Interviewer: A tyrosine surrounded by arginines and lysines marks this site on the target, a DUF4276 family protein from Acidobacteriota. The binder is a 71-residue minibinder, with two helices joined by an acidic loop.

Target: MKVAILSESSADESAIRIILEALLGRETEGIASLPLRSRGWPSVIRVLPTVLKYLHYRTDAEALVVIVDSDDSTVHQSSHDEENGADMLCRLCQLRNVVSLETTRLRPVAGRSQIKVALGLAVPAIEAWYLCGSDPHVNEAAWARRLQQEQITYTRRTLKEDVYGTERPTIELEMKHATNAARQLINELSLLEQLFPNGFGSFARDVRDW

Starting binder: QDIEDLRDLIASFRNLVKSVRRDIKNGRGHDDDDDADDDDDGDDDADESLDELRFLSAILADLERELARRQ

A model of the two together, with the target as the first chain:
């Protein structure tokens, strides 16, 4: 299955592919290039309409995965999944809106089905997923409490220190730790979904519906 | 058919290039988050935006050449 992954770094793309293959129960192939240099949320949301068109018209991609960090934005909630419940302060809701709009605008191509899409929100960052099973205080509900100005035991910076041994990893160090964490995570996907039910859970549920 | 799809894709890339140029002109970069690791190198914001513009413009130029060839 040819699956494109749009994320905030190439190291995260590698980890996401390992997790994706475990969710699917099969191997995937990448796409040679995307019309994006991974730079973070503003670049991802800006280029997503064009990425969808490019994949549809100029590649043989069968699916697109988009995973972004929530940072300090609104944590996705199950109420956002209800009719008229979407919250445009939530990055997952914004991604869904863009995908919904663009997929209605794509012209059919002979011999080609509509591209499957899975969207995820790492709360507050993907490093929180990498710590699944080693630090149960790191979870989606804890970060939601921090956004309500409660004290919690971690920040985005401490997550990077915990995963990489530094707040400023090189790409090589990031790749090493991200892929190692992903290989452990495939044995703990139920726990990961329990701890991150809306951000990771939405991604996992989208993949299961492919 | 293929030409209409190609024109639509070119229009999308043109709009994206315009958006990137506008952000460069306005000095917008990686200043979206104080806690983000991508803020550790303030000199790189302009270079990354210029690299994005060059990358997108190259793809757009290739698509425009293909459209011209088909017409």
């Amino acid at each position: 299955m040819k699956v494109a992954i749009l994320s905030e770094s190439s190291a995260d793309e590698s980890a996401i592919r390992i997790i994706l293959e475990a969710l699917l129960g099969r191997e995937t192939e990448g796409i040679a290039s995307l019309p994006l240099r991974s730079r973070g949320w503003p670049s991802v949301i800006r280029v997503l309409p064009t990425v969808l068109k490019y994949l549809h018209y100029r590649t043989d991609a069968e699916a697109l995965v988009v995973i972004v960090d929530s940072d300090d934005s609104t944590v996705h909630q199950s109420s956002h999944d209800e009719e008229n419940g979407a919250d445009m302060l939530c990055r997952l809701c914004q991604l869904r809106n863009v995908v919904s709009l663009e997929t209605t605008r794509l012209r059919p191509v002979a011999g080609r089905s509509q591209i499957k899409v899975a969207l995820g929100l790492a709360v507050p960052a993907i490093e929180a997923w990498y710590l699944c099973g080693s630090d149960p205080h790191v979870n989606e509900a804890a970060w939601a409490r921090r956004l309500q100005q409660e004290q919690i035991t971690y920040t985005r910076r401490t997550l990077k220190e915990d995963v990489y041994g530094t707040e400023r990893p090189t790409i090589e160090l990031e790749m090493k730790h991200a892929t190692n964490a992903a290989r452990q995570l495939i044995n703990e996907l139920s726990l990961l979904e329990q701890l991150f039910p809306n951000g990771f859970g939405s991604f996992a549920r989208d993949v299961r519906d492919w | 058919q293929d030409i209409e799809d190609l024109r639509d894709l070119i229009a999308s890339f043109r709009n994206l290039v315009k958006s990137v140029r506008r952000d460069i002109k306005n000095g917008r970069g990686h200043d979206d988050d104080d806690d983000a690791d991508d803020d550790d190198d303030g000199d790189d914001d302009a270079d990354e935006s210029l690299d994005e513009l060059r990358f997108l413009s190259a793809i757009l130029a290739d698509l425009e050449r293909e459209l011209a060839r088909r017409q």

How do they meet?

Designer: That tyrosine is the target's Tyr54, and the binder's Leu9 and Phe13 rest against it, while acidic side chains pair with nearby positive charges. Every structure and outcome here is computed, with nothing made or measured.

Interviewer: Does S19W, in the binder's first helix, raise, lower or preserve binding?

Designer: It is predicted to preserve it. Ser19 only grazes the target's Arg46, whereas tryptophan lies against it. But the pose shifts and other contacts go, including the salt bridge from the binder's Glu52 to Arg46, perhaps cancelling the gain. The starting design remains the incumbent.

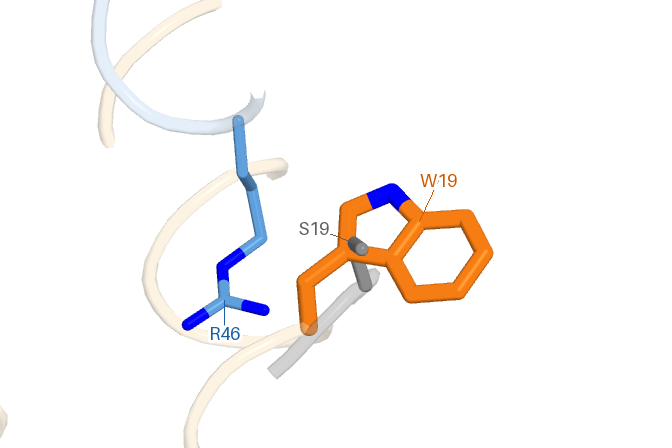
S19W beside the target's Arg46, with the old side chain gray, the new one orange and target residues blue. Only one of the repeated predictions is pictured each time, with dashes for its possible hydrogen bonds; the discussion ignores those that don't recur across predictions.

Interviewer: Does E48R, in the second helix, improve binding?

Designer: No, the prediction is roughly neutral. Glu48 forms a salt bridge with the target's Arg39. Arginine still leans on that residue but puts like charges together, so the bridge seems to be worth little. The incumbent stays.

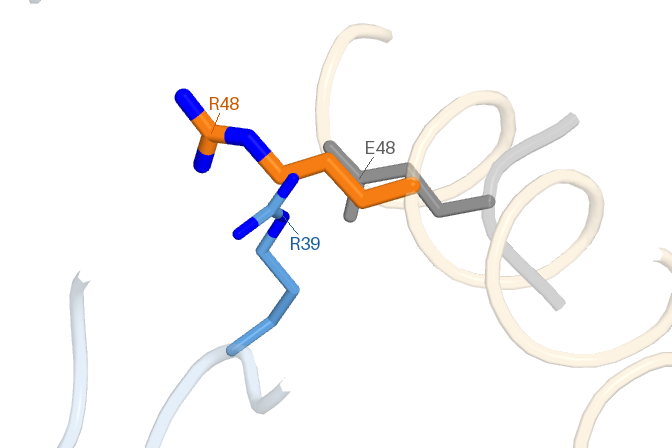
E48R with the target's Arg39.

Interviewer: Would Q1S, at the binder's N-terminus, hurt?

Designer: No real effect is expected. Gln1 just brushes the target's Arg107, and serine makes no lasting contact. The substitution is not kept.

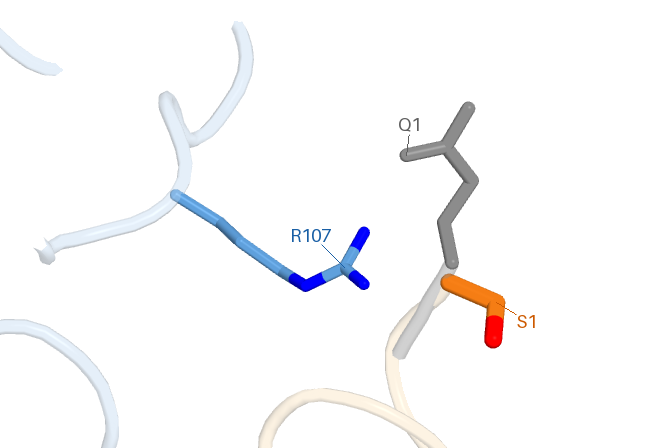
Q1S with the target's Arg107.

Interviewer: Which way does D40Q, in the loop, move binding?

Designer: Neither way, as modelled. Neither side chain holds on to the target, and a little packing lost elsewhere makes no evident difference. Asp40 stays.

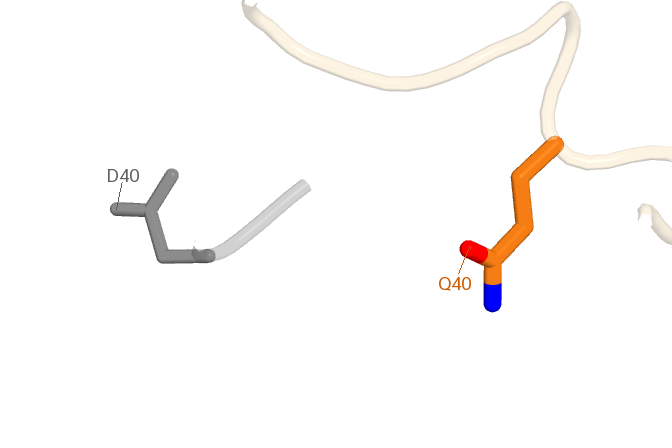
D40Q, with the old binder laid onto the new pose and no target residue near enough to draw.

Interviewer: Does D5N, early in the first helix, improve binding?

Designer: Yes, it is predicted to, and this design becomes the incumbent. Asp5 sits against the target's Tyr57 and forms a salt bridge with Arg107. Asparagine keeps the tyrosine contact and both hydrogen-bonds to and packs against Arg107. The binder's Asp8 also gains packing and a hydrogen bond with Tyr57, though Phe13 and Leu63 lose some contact. A neutral amide may let this corner fit more closely than two neighboring carboxylates allow.

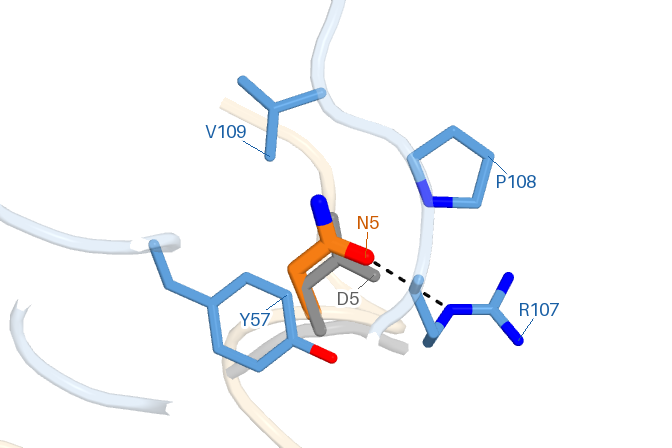
D5N with the target's Tyr57, Arg107, Pro108 and Val109.

Interviewer: With Asn5 in place, would D40Q hurt?

Designer: No, it likely has no real effect in the model. This loop position still makes no steady contact. Elsewhere, the binder's Phe13 regains the target's Pro35 and Glu48 loses its salt bridge. The incumbent stands.

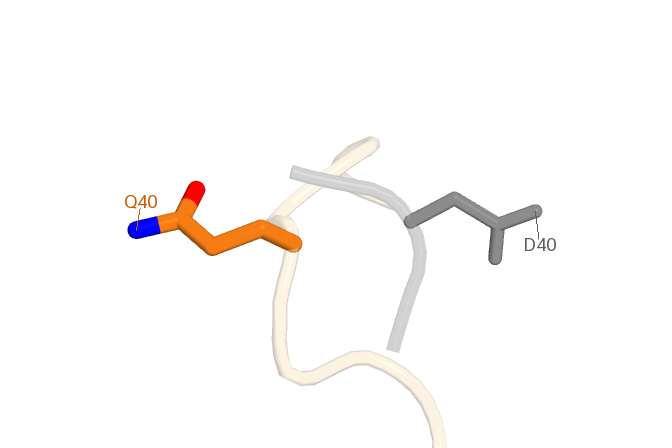
D40Q, with the old binder superimposed on the new pose and no target residue within drawing range.

Interviewer: Does L16I, in the first helix, raise, lower or preserve binding?

Designer: It lowers predicted binding, so Leu16 stays. Leucine nestles against the target's Arg46, Val47 and Thr50, while isoleucine misses Thr50. The pose shifts, and the binder's Asp8 gives up its hold on Lys53 and its hydrogen bond to Tyr57, pairing with Arg107 instead. Isoleucine branches closer to the backbone, which probably seats the helix less well.

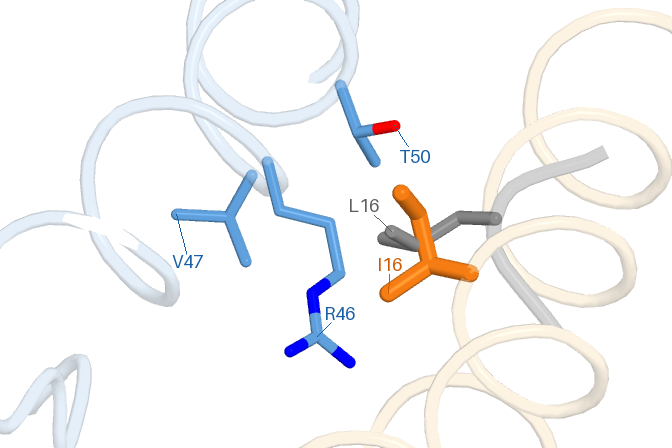
L16I with the target's Arg46, Val47 and Thr50.

Interviewer: Does I59M, in the second helix, improve binding?

Designer: Yes, the prediction improves, making this the new incumbent. Ile59 touches the target's Pro35, and methionine reaches Tyr54 as well. As the pose adjusts, the binder's Phe13 recovers Pro35 and Asp39 settles against Lys160. The longer, flexible side chain plausibly fills the space between proline and tyrosine better.

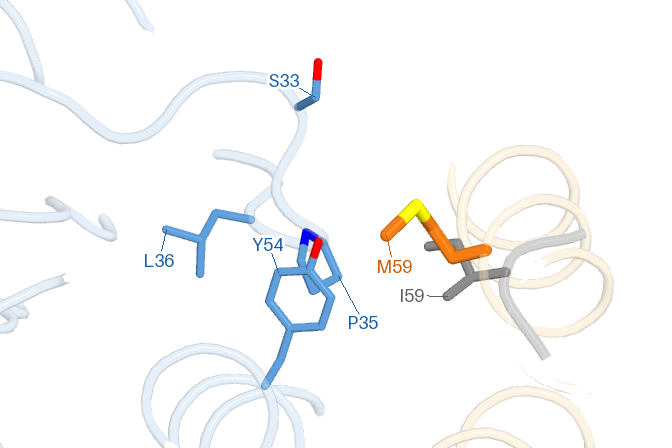
I59M with the target's Ser33, Pro35, Leu36 and Tyr54.

Interviewer: Would D40Q hurt now that the binder carries both Asn5 and Met59?

Designer: No, the computed binding is about the same. Aspartate has no steady partner, and glutamine merely skims the target's Arg168 in a shifted pose. Small packing gains and losses elsewhere seem to balance, and the incumbent stays.

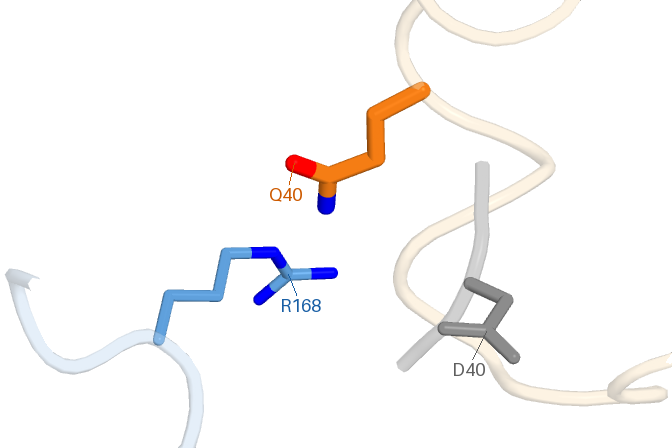
D40Q near the target's Arg168, with the old binder laid onto the new pose.

Interviewer: What does D37Q, also in the loop, do to binding?

Designer: It should preserve it, by prediction. Neither residue engages the target, and the binder's Asp39 loses its packing on Lys160 at no apparent cost. Asp37 stays.

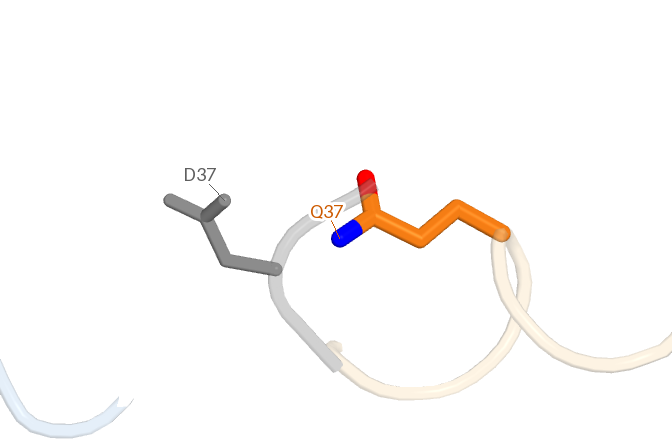
D37Q, with the old binder overlaid on the new pose and no target residue close enough to show.

Interviewer: Does E66D, late in the second helix, improve binding?

Designer: No, it is modelled as roughly neutral. The shorter aspartate keeps glutamate's salt bridge with the target's Arg58, which suggests that either length will serve. Glu66 stays.

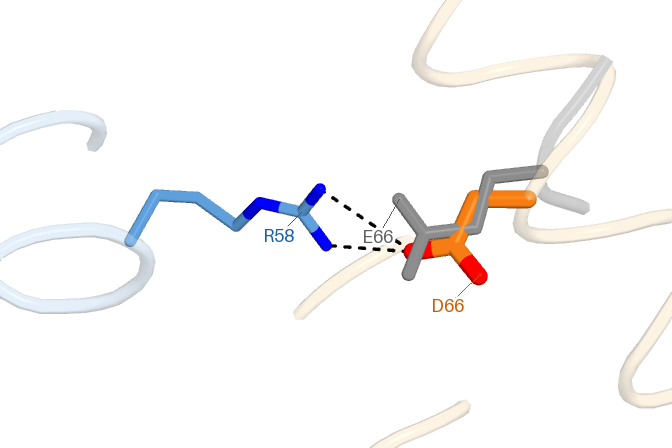
E66D with the target's Arg58.

Interviewer: Would D8F, in the first helix, hurt?

Designer: Yes, it's predicted to hurt, and it is dropped. Phenylalanine lies against the target's Lys53 and Tyr57 as aspartate does, but can form neither the salt bridge to the lysine nor the hydrogen bond to the tyrosine. The binder's Glu66 also loses its bridge to Arg58, although Glu4 gains one to Arg107. Packing alone appears insufficient here.

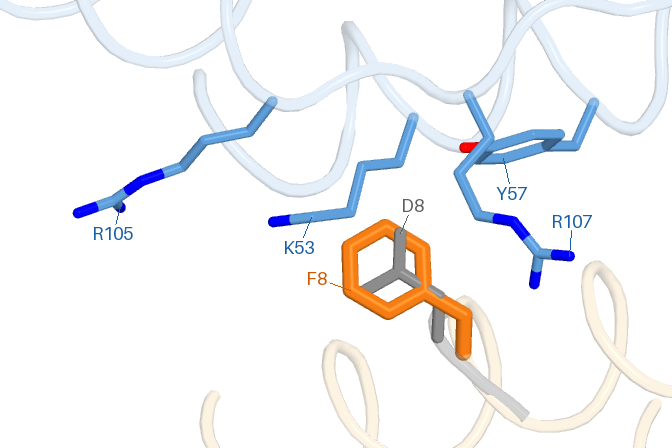
D8F with the target's Lys53, Tyr57, Arg105 and Arg107.

Interviewer: Does L6I, in the same helix, raise, lower or preserve binding?

Designer: It lowers it in the prediction, so Leu6 stays. Both side chains hardly reach the target's Arg58, and the contacts don't explain the decline. Isoleucine may suit the binder's own helix less well, but that is a guess.

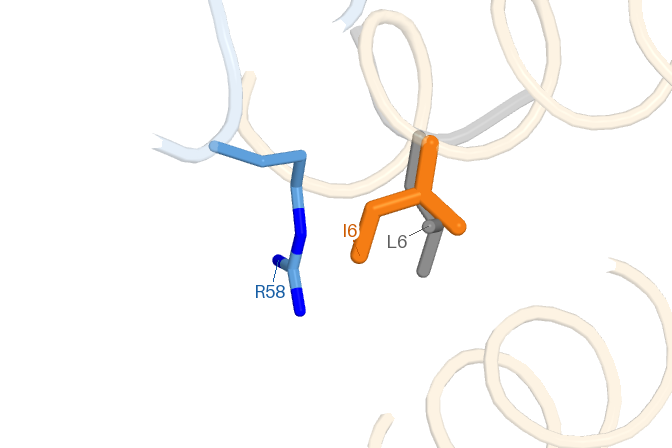
L6I with the target's Arg58.

Interviewer: Does F55K, in the second helix, improve binding?

Designer: No, predicted binding is roughly unchanged. Phe55 covers the target's Leu34, Pro35 and Arg37, and lysine makes no steady contact at all. New packing from the binder's Leu56 on Leu36 and Ser19 on Arg46 may compensate. The incumbent keeps Phe55, though its ring looks dispensable.

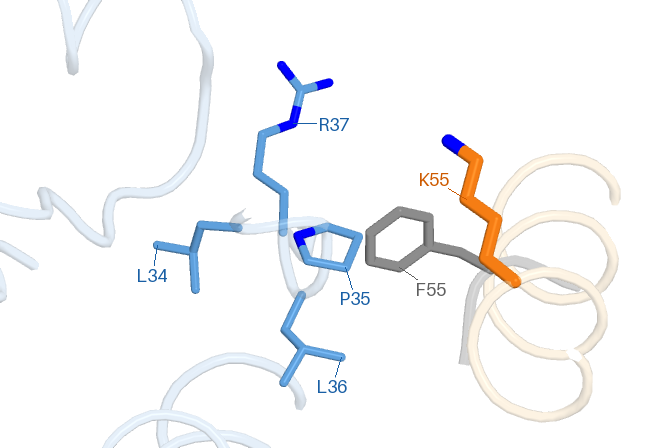
F55K with the target's Leu34, Pro35, Leu36 and Arg37.

Interviewer: Would S12D, in the first helix, hurt?

Designer: Yes, it is expected to, and it is not kept. Ser12 hydrogen-bonds to the target's Thr50. Aspartate only presses against that threonine, and forms a salt bridge with Lys53. Meanwhile the binder's Asp8 abandons Lys53 for Arg107, and Asn5 no longer packs on that arginine. The new acid seems to compete for a lysine that already has a partner.

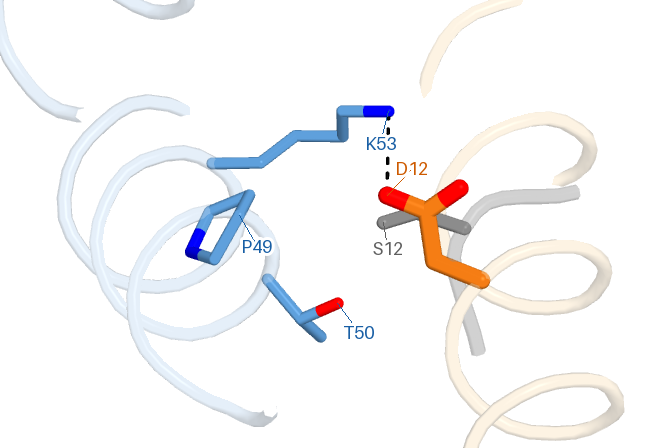
S12D with the target's Pro49, Thr50 and Lys53.

Interviewer: Which design comes out best overall?

Designer: The one carrying D5N and I59M. Its predicted binding is far better than the starting design's, and its interface is modelled with confidence.

Best binder: QDIENLRDLIASFRNLVKSVRRDIKNGRGHDDDDDADDDDDGDDDADESLDELRFLSAMLADLERELARRQ

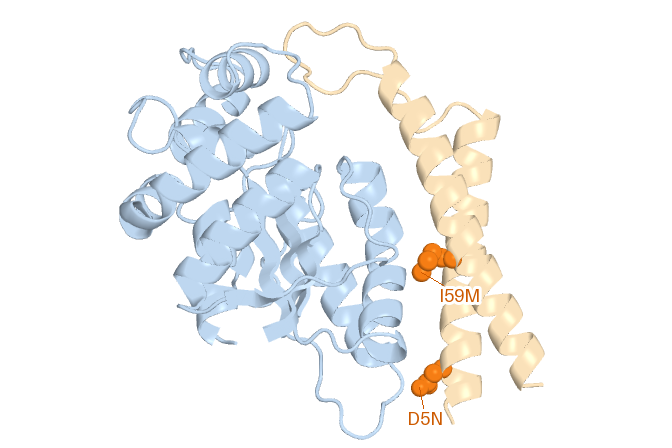
The whole final complex, with the target pale blue, the binder pale orange and the side chains that differ from the start as orange spheres.

Interviewer: What does this target want from a binder?

Designer: The predictions favor a closely fitted first helix: a neutral amide at 5 for the target's Tyr57 and Arg107, aspartate at 8 for Lys53 and Tyr57, a small hydroxyl at 12 for Thr50, and leucine at 16 for Arg46, Val47 and Thr50. On the second helix, they favor methionine at 59, spanning Pro35 and Tyr54. The binder's Leu9 and Phe13 also pack around Tyr54, and Asp23 and Glu52 pair with Arg46, but no substitution probes them.

Binder positions 1, 19, 37, 40, 48, 55 and 66 tolerate the changes tried, without predicted gain. The modelling argues against isoleucine at 6 or 16, phenylalanine at 8 and aspartate at 12. Positive as this site is, it seems to reward an acid only where that acid fits with its neighbors.